The target was a bacteriophage protein with the sequence: MSNESTVRGYLTPVGDSPQYDEALEREISRWIRGVSGLQAKRVFPRWTDPQADIPNNGITWCAFGITTVPLPGFPANVQVGEDTSEQWAWESVTVICCFYGPQGAAMATAFRAGLFVEQNNTELNRVGLSIGDVGTIYNLPELINNQWVRRYDITITLTRKTTRTYNIKSIVDGNVTINTGD

The starting design was a 66-residue minibinder: SDDDFAALDDESSRADLQQILEFLKRHGGGPYSRRELRLIQRIAERFAAQGEEWAEELLRLLEELL

Backbone model:
Amino acid sequence: MSNESTVRGYLTPVGDSPQYDEALEREISRWIRGVSGLQAKRVFPRWTDPQADIPNNGITWCAFGITTVPLPGFPANVQVGEDTSEQWAWESVTVICCFYGPQGAAMATAFRAGLFVEQNNTELNRVGLSIGDVGTIYNLPELINNQWVRRYDITITLTRKTTRTYNIKSIVDGNVTINTGD
Amino acid sequence: SDDDFAALDDESSRADLQQILEFLKRHGGGPYSRRELRLIQRIAERFAAQGEEWAEELLRLLEELL
């Protein structure tokens, strides 16, 4: 497979890709820890199968989930060289933060308040993320390992720009033959 | 599976599922994920099979959300 515009076939991105999964999770975890004051061992990604042990009833902790989706609108395609094009698109990064434990409500409200502190937003901007929307806090039951627990949910919508690179040749001028005569 | 719920306390499950029903009626599915809504559905089926009308209502609402 050639993966370039001069050969028939589909094109896939080349070079670096936007960060997803573990890399994005580390940045989001750092943000939640910094704004909430929770220790690293008390902030972690939401459950997988099989589930890890949860902290005991006396511990306040946070589990977060991340969803990324393109924002509405057309991506921009920009020719950046003879052989390469960049596609620019904006994405929302939606983070549901679920606070648990005896201080869960207090922690959720403190975390939400911290999102409006300018220095916290400046730090978040350093990793390319901006706050777009801050949701309300919901008190909800959840079944974890056959035990009903209370969680305090807040959903934050962040935005970022993503870039993808494709091997797309620009238009090449036609051949020109010149006859000099003399 | 049904075996995963054998030790579940029915009285506390009933109370929490009824709270979930009231929440979903007011706010729709979020912030629950589809996986969580399907788990709630499986537990609610247990109570609907026992003839509990609130559980039947919860199942109808979940069908619309899922």

The site lay mostly on the target's strands. Tyr138, Leu140, Pro141, Leu143 and Trp148 offered nonpolar surface, with the charged Arg46, Glu142, Arg150, Arg151 and Asp153 nearby. The binder met them with its N-terminal loop, two helices and the loop joining those helices.

All structures were computer models, and effects on binding were predicted from them rather than measured. Each variant was made from and compared with the reference, the best design up to that point.

F23L gave a much poorer predicted binder than the starting design. In the binder's first helix, Phe23 had rested against the target's Tyr138 and Leu140. The variant could not be placed confidently on the target. Leucine is also hydrophobic, so the loss may reflect a need for the reach and flat face of the ring.

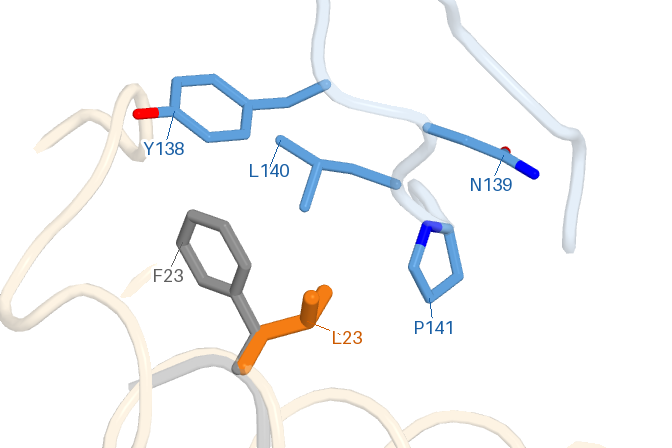
F23L laid onto the reference pose by target Tyr138 and Leu140, with the old side chain gray, the new one orange and target residues blue. Here and below, any dashes link polar atoms that lie close in one sampled model; the text counts only contacts that most of the models share.

I43R was predicted to weaken binding greatly. Ile43, in the binder's second helix, had lain against target Trp148, and with arginine no reliable binding mode emerged. A long, charged side chain was probably hard to accommodate beside this nonpolar patch.

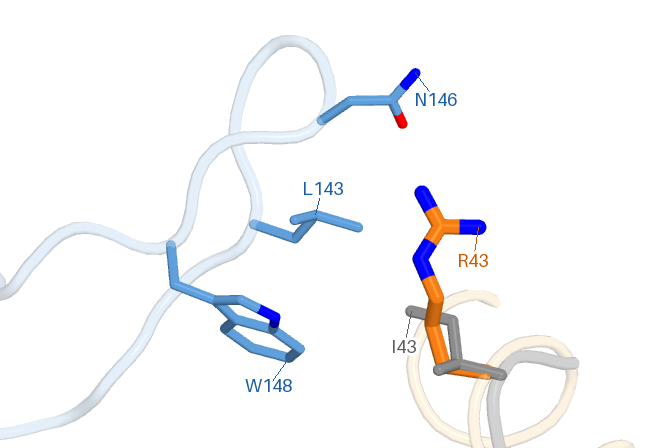
I43R laid onto the reference pose, with target Leu143, Asn146 and Trp148.

Y32W was predicted to impair binding. From the binder's connecting loop, Tyr32 had contacted target Leu140 and Arg151 and hydrogen-bonded to the backbone of Pro141. Tryptophan is bulkier and lacks the hydroxyl, either of which could have mattered, but the variant's placement was too uncertain to tell.

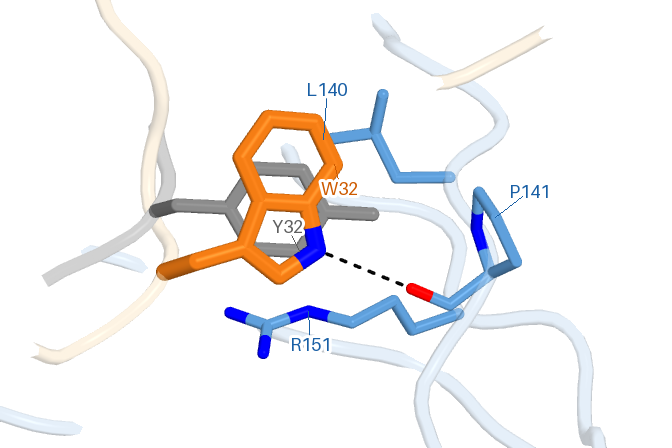
Y32W beside target Leu140, Pro141 and Arg151.

S12W+S13W+I20M made a poorer predicted binder. All three positions in the first helix had faced target Trp148: Ser12 grazed it, Ser13 sat against it with a hydrogen bond, and Ile20 touched both it and Pro141. No dependable complex was obtained. Two added indole rings may have crowded the target's own, although the methionine could also have contributed.

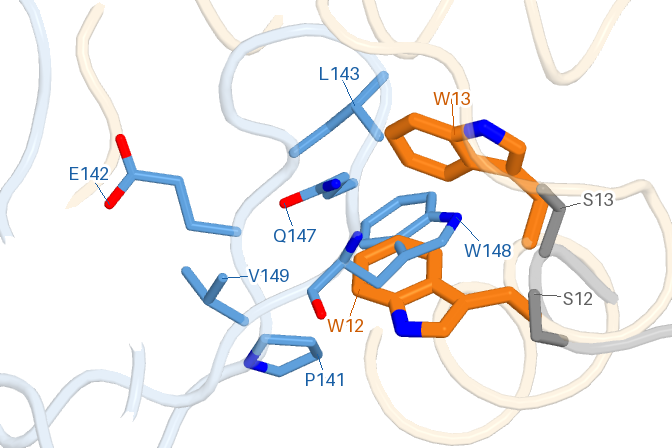
S12W and S13W laid onto the reference pose, near target Pro141, Leu143 and Trp148.

With D16I+P31W+E36D, binding was predicted to weaken. The binder's Asp16 had formed a salt bridge with target Arg150, and its Glu36 with Arg46 and Arg151. Its Pro31 had nestled against target Tyr138, Leu140 and Asp153. Isoleucine removed a charge, aspartate shortened the reach of another, and tryptophan added bulk to the loop. Any of these might explain why the variant had no well-defined position.

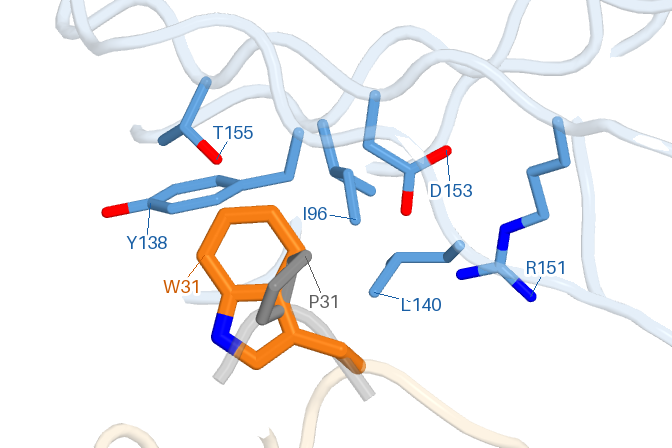
P31W among target Ile96, Tyr138, Leu140 and Asp153.

I43V was predicted to improve binding and became the reference. Where Ile43 had packed against target Trp148, the smaller valine only brushed Trp148 and Leu143. Lighter contact does not itself explain a gain. One possibility, consistent with the arginine result, is that this position had little room and a shorter side chain let its neighbours settle.

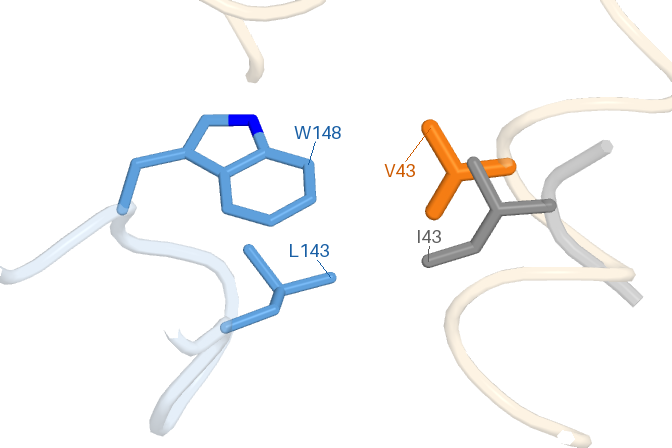
I43V next to target Leu143 and Trp148.

I20M+F23I+P31N yielded a far poorer predicted binder than the new reference. The binder's Ile20 had covered target Pro141 and Trp148, and its Phe23 had covered Tyr138 and Leu140. Its Pro31 had touched target Leu140 and Asp153 and made a backbone hydrogen bond to Arg151. The new contacts could not be established. Given F23L, losing the aromatic ring was a likely contributor, though this variant did not isolate it.

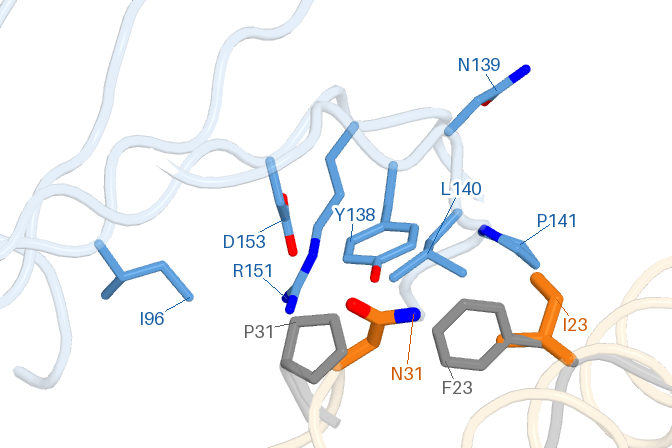
P31N and F23I laid onto the reference pose, with target Tyr138, Leu140, Arg151 and Asp153.

F5V+S12N+F23Y was predicted to impair binding severely. The binder's Phe5 had only skimmed target Leu143 and Asn146, as its Ser12 had Trp148, leaving Phe23 the most engaged of the three. The variant found no convincing placement. Tyrosine kept the ring but may have pushed a hydroxyl into the nonpolar contact with target Tyr138 and Leu140; the other replacements could not be ruled out.

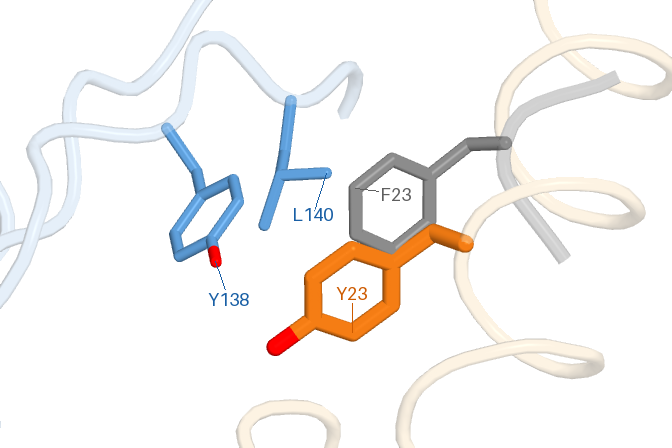
F23Y beside target Tyr138 and Leu140.

L8M+L39Q+Q41R left predicted binding essentially unchanged and was not carried forward. In the binder's N-terminal loop, Leu8 had leaned on target Leu143 and Asn146, whereas Met8 made no lasting contact. In the second helix, Gln39 kept only a trace of leucine's contact with target Leu143, and position 41 stayed off the interface with either residue. The backbone hydrogen bond from binder Asp4 to target Asn146 also disappeared. The contacts did not explain why these losses cost so little.

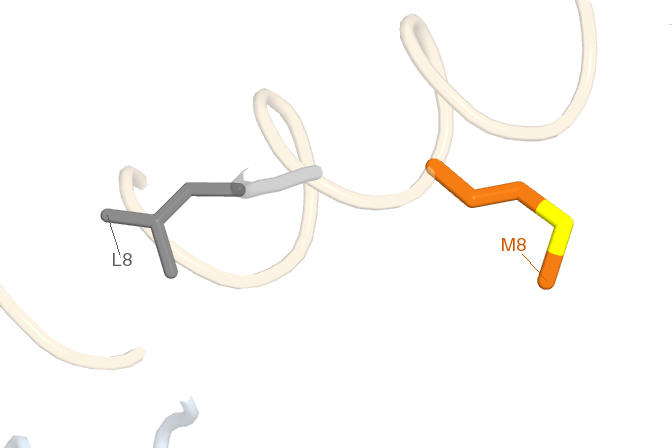
L8M with the reference binder laid onto the variant's pose and no target residue near enough to draw.

A large weakening of binding was predicted for S13D+L17I+V43W. The binder's Ser13 and Leu17 had both lain against target Trp148, the serine also forming a hydrogen bond, while Val43 touched it lightly. The modelled complex was unreliable. A large ring at 43 would fit the idea of limited room there, but a charge at 13 or a beta-branched residue at 17 could also have disturbed this cluster.

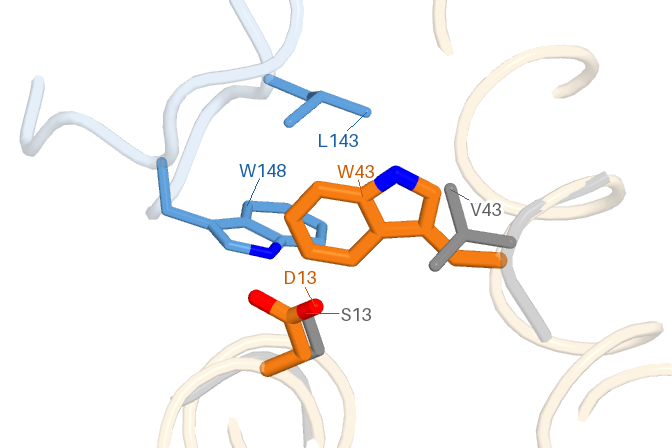
V43W and S13D laid onto the reference pose, by target Leu143 and Trp148.

I20M+Y32E+E36K produced a much poorer predicted binder, with no trustworthy arrangement on the target. Lys36 put a positive charge where glutamate had paired with target Arg46 and Arg151, plausibly turning attraction into repulsion. Glu32 gave up the ring that had met target Leu140, and Met20 altered a residue facing Pro141 and Trp148. Their separate effects were not resolved.

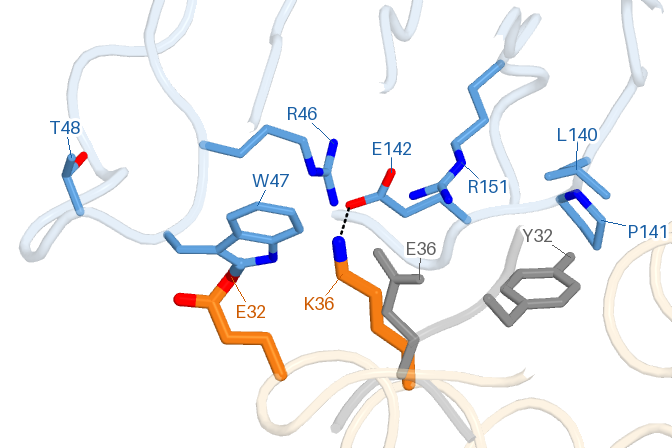
E36K and Y32E with target Arg46, Leu140, Glu142 and Arg151.

L8M+S12E+P31H was predicted to strengthen binding greatly, and all three replacements joined Val43 in the reference. His31 retained proline's contacts with target Leu140 and Asp153 and the backbone hydrogen bond to Arg151. It also reached target Ile96 and Tyr138 and hydrogen-bonded to Asp153. Glu12 lay against target Trp148, which serine had only grazed, and Met8 added Trp148 to its position's contacts with Leu143 and Asn146. Histidine, a ring that can both pack and donate a hydrogen bond, seemed well suited to its mixed surroundings, but the gain belonged to the set.

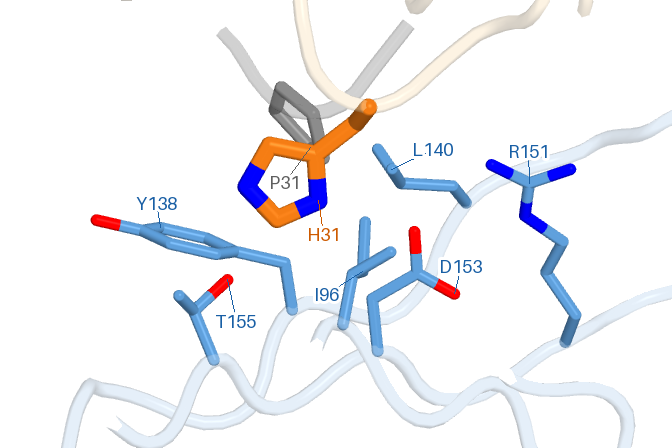
P31H among target Ile96, Tyr138, Leu140, Arg151 and Asp153.

M8L+Q19E+R26E was a better predicted binder and took over as the reference. In the first helix, Gln19 had hydrogen-bonded to target Arg150 and the backbone of Asn139. Glu19 exchanged those bonds for a salt bridge with Arg150 while staying against Pro141. The restored Leu8 no longer reached target Trp148, and binder Phe5 settled onto Leu143. Position 26 had no persistent contact before or after. The salt bridge was a plausible source of the gain, perhaps helped by a more negative binder facing an arginine-rich site.

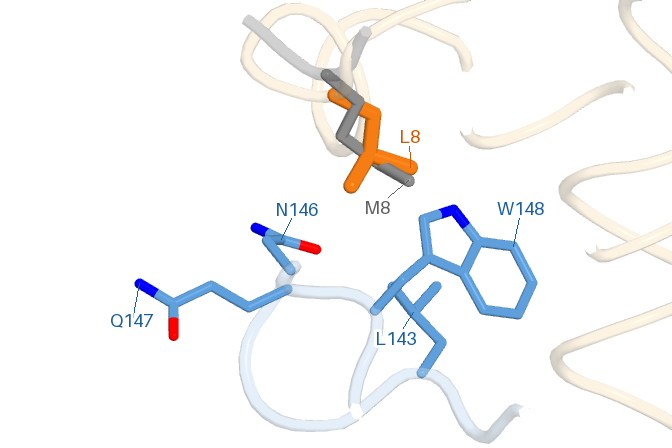
M8L near target Leu143, Asn146 and Trp148.

Y32E on its own was predicted to impair binding sharply. Glutamate lost tyrosine's packing against target Leu140 and its hydrogen bond to the Pro141 backbone, and it scarcely reached Arg151. The binder shifted, drawing its His31 away from target Tyr138 and Leu140 and its Leu39 away from Leu143. Tyr32 therefore appeared to anchor the wider interface, a role that a negative charge near an arginine did not fill.

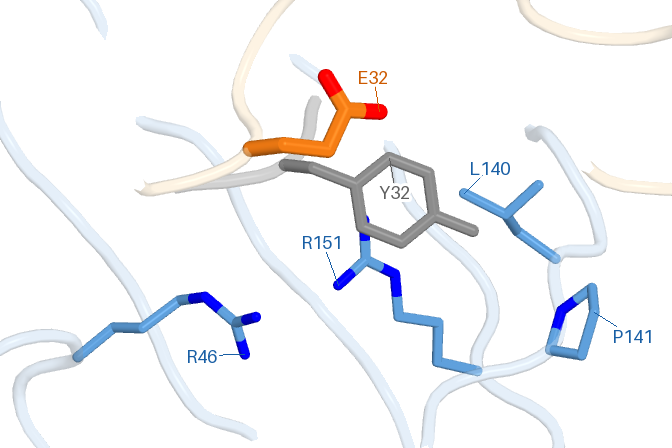
Y32E with target Arg46, Leu140, Pro141 and Arg151.

L8R+I20V+L39S resulted in a far poorer predicted binder. Arg8 let go of target Leu143 and Asn146, Val20 kept Pro141 but lost Trp148, and Ser39 made only glancing contact with Leu143. The binder's Asp4 and Phe5 also lost their hold on target Asn146 and Leu143, respectively. Because other replacements at 8 and 39 had been tolerated, shortening Ile20 was a reasonable suspect, although the combined loss of nonpolar contact may have been responsible.

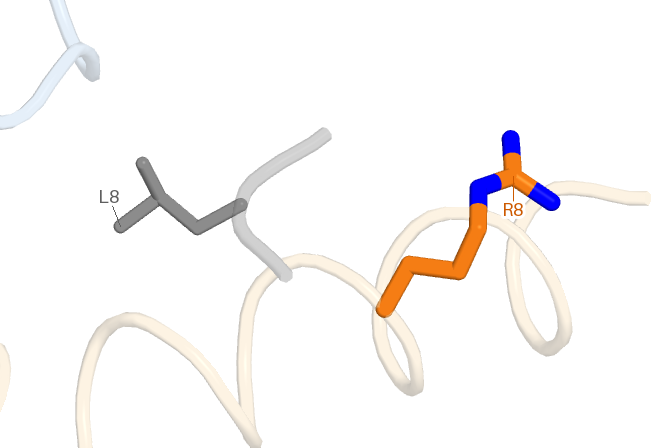
L8R with the reference binder laid onto the variant's pose and no target residue within drawing range.

The best design overall carried S12E+Q19E+R26E+P31H+I43V. It was a much better predicted binder than the starting design, and its interface was modelled with confidence.

Its sequence was: SDDDFAALDDEESRADLQEILEFLKEHGGGHYSRRELRLIQRVAERFAAQGEEWAEELLRLLEELL

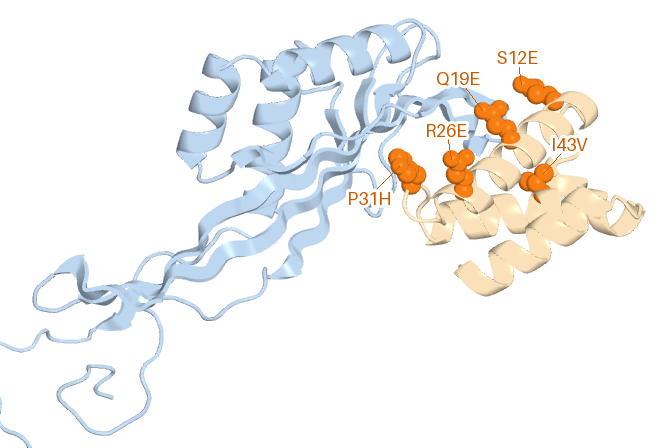
The final complex, with the target pale blue, the binder pale orange and the side chains that differ from the start as orange spheres.

Taken together, the predictions favored a binder that covered the target's nonpolar surface and set acidic residues against its arginines. Around target Tyr138, Leu140 and Pro141, they preferred phenylalanine at binder position 23 and tyrosine at 32, both supported by single replacements. Histidine at 31 added packing and a hydrogen bond to target Asp153, though it was tested only in combination. The best design surrounded target Trp148 with Glu12, a small hydrogen-bonding Ser13, and the aliphatic Leu17 and Ile20, with a compact valine preferred at 43. Its Phe5, Leu8 and Leu39 covered target Leu143, where some variation was tolerated. Its Asp16 and Glu19 paired with target Arg150, and its Glu36 with Arg46 and Arg151.

The predictions argued most directly against leucine at binder position 23, tryptophan or glutamate at 32, and arginine at 43. With less certainty, since the replacements came in groups, they also disfavored bulky rings around target Trp148, replacing binder Ile20, and removing or reversing the negative charges that faced the target's arginines.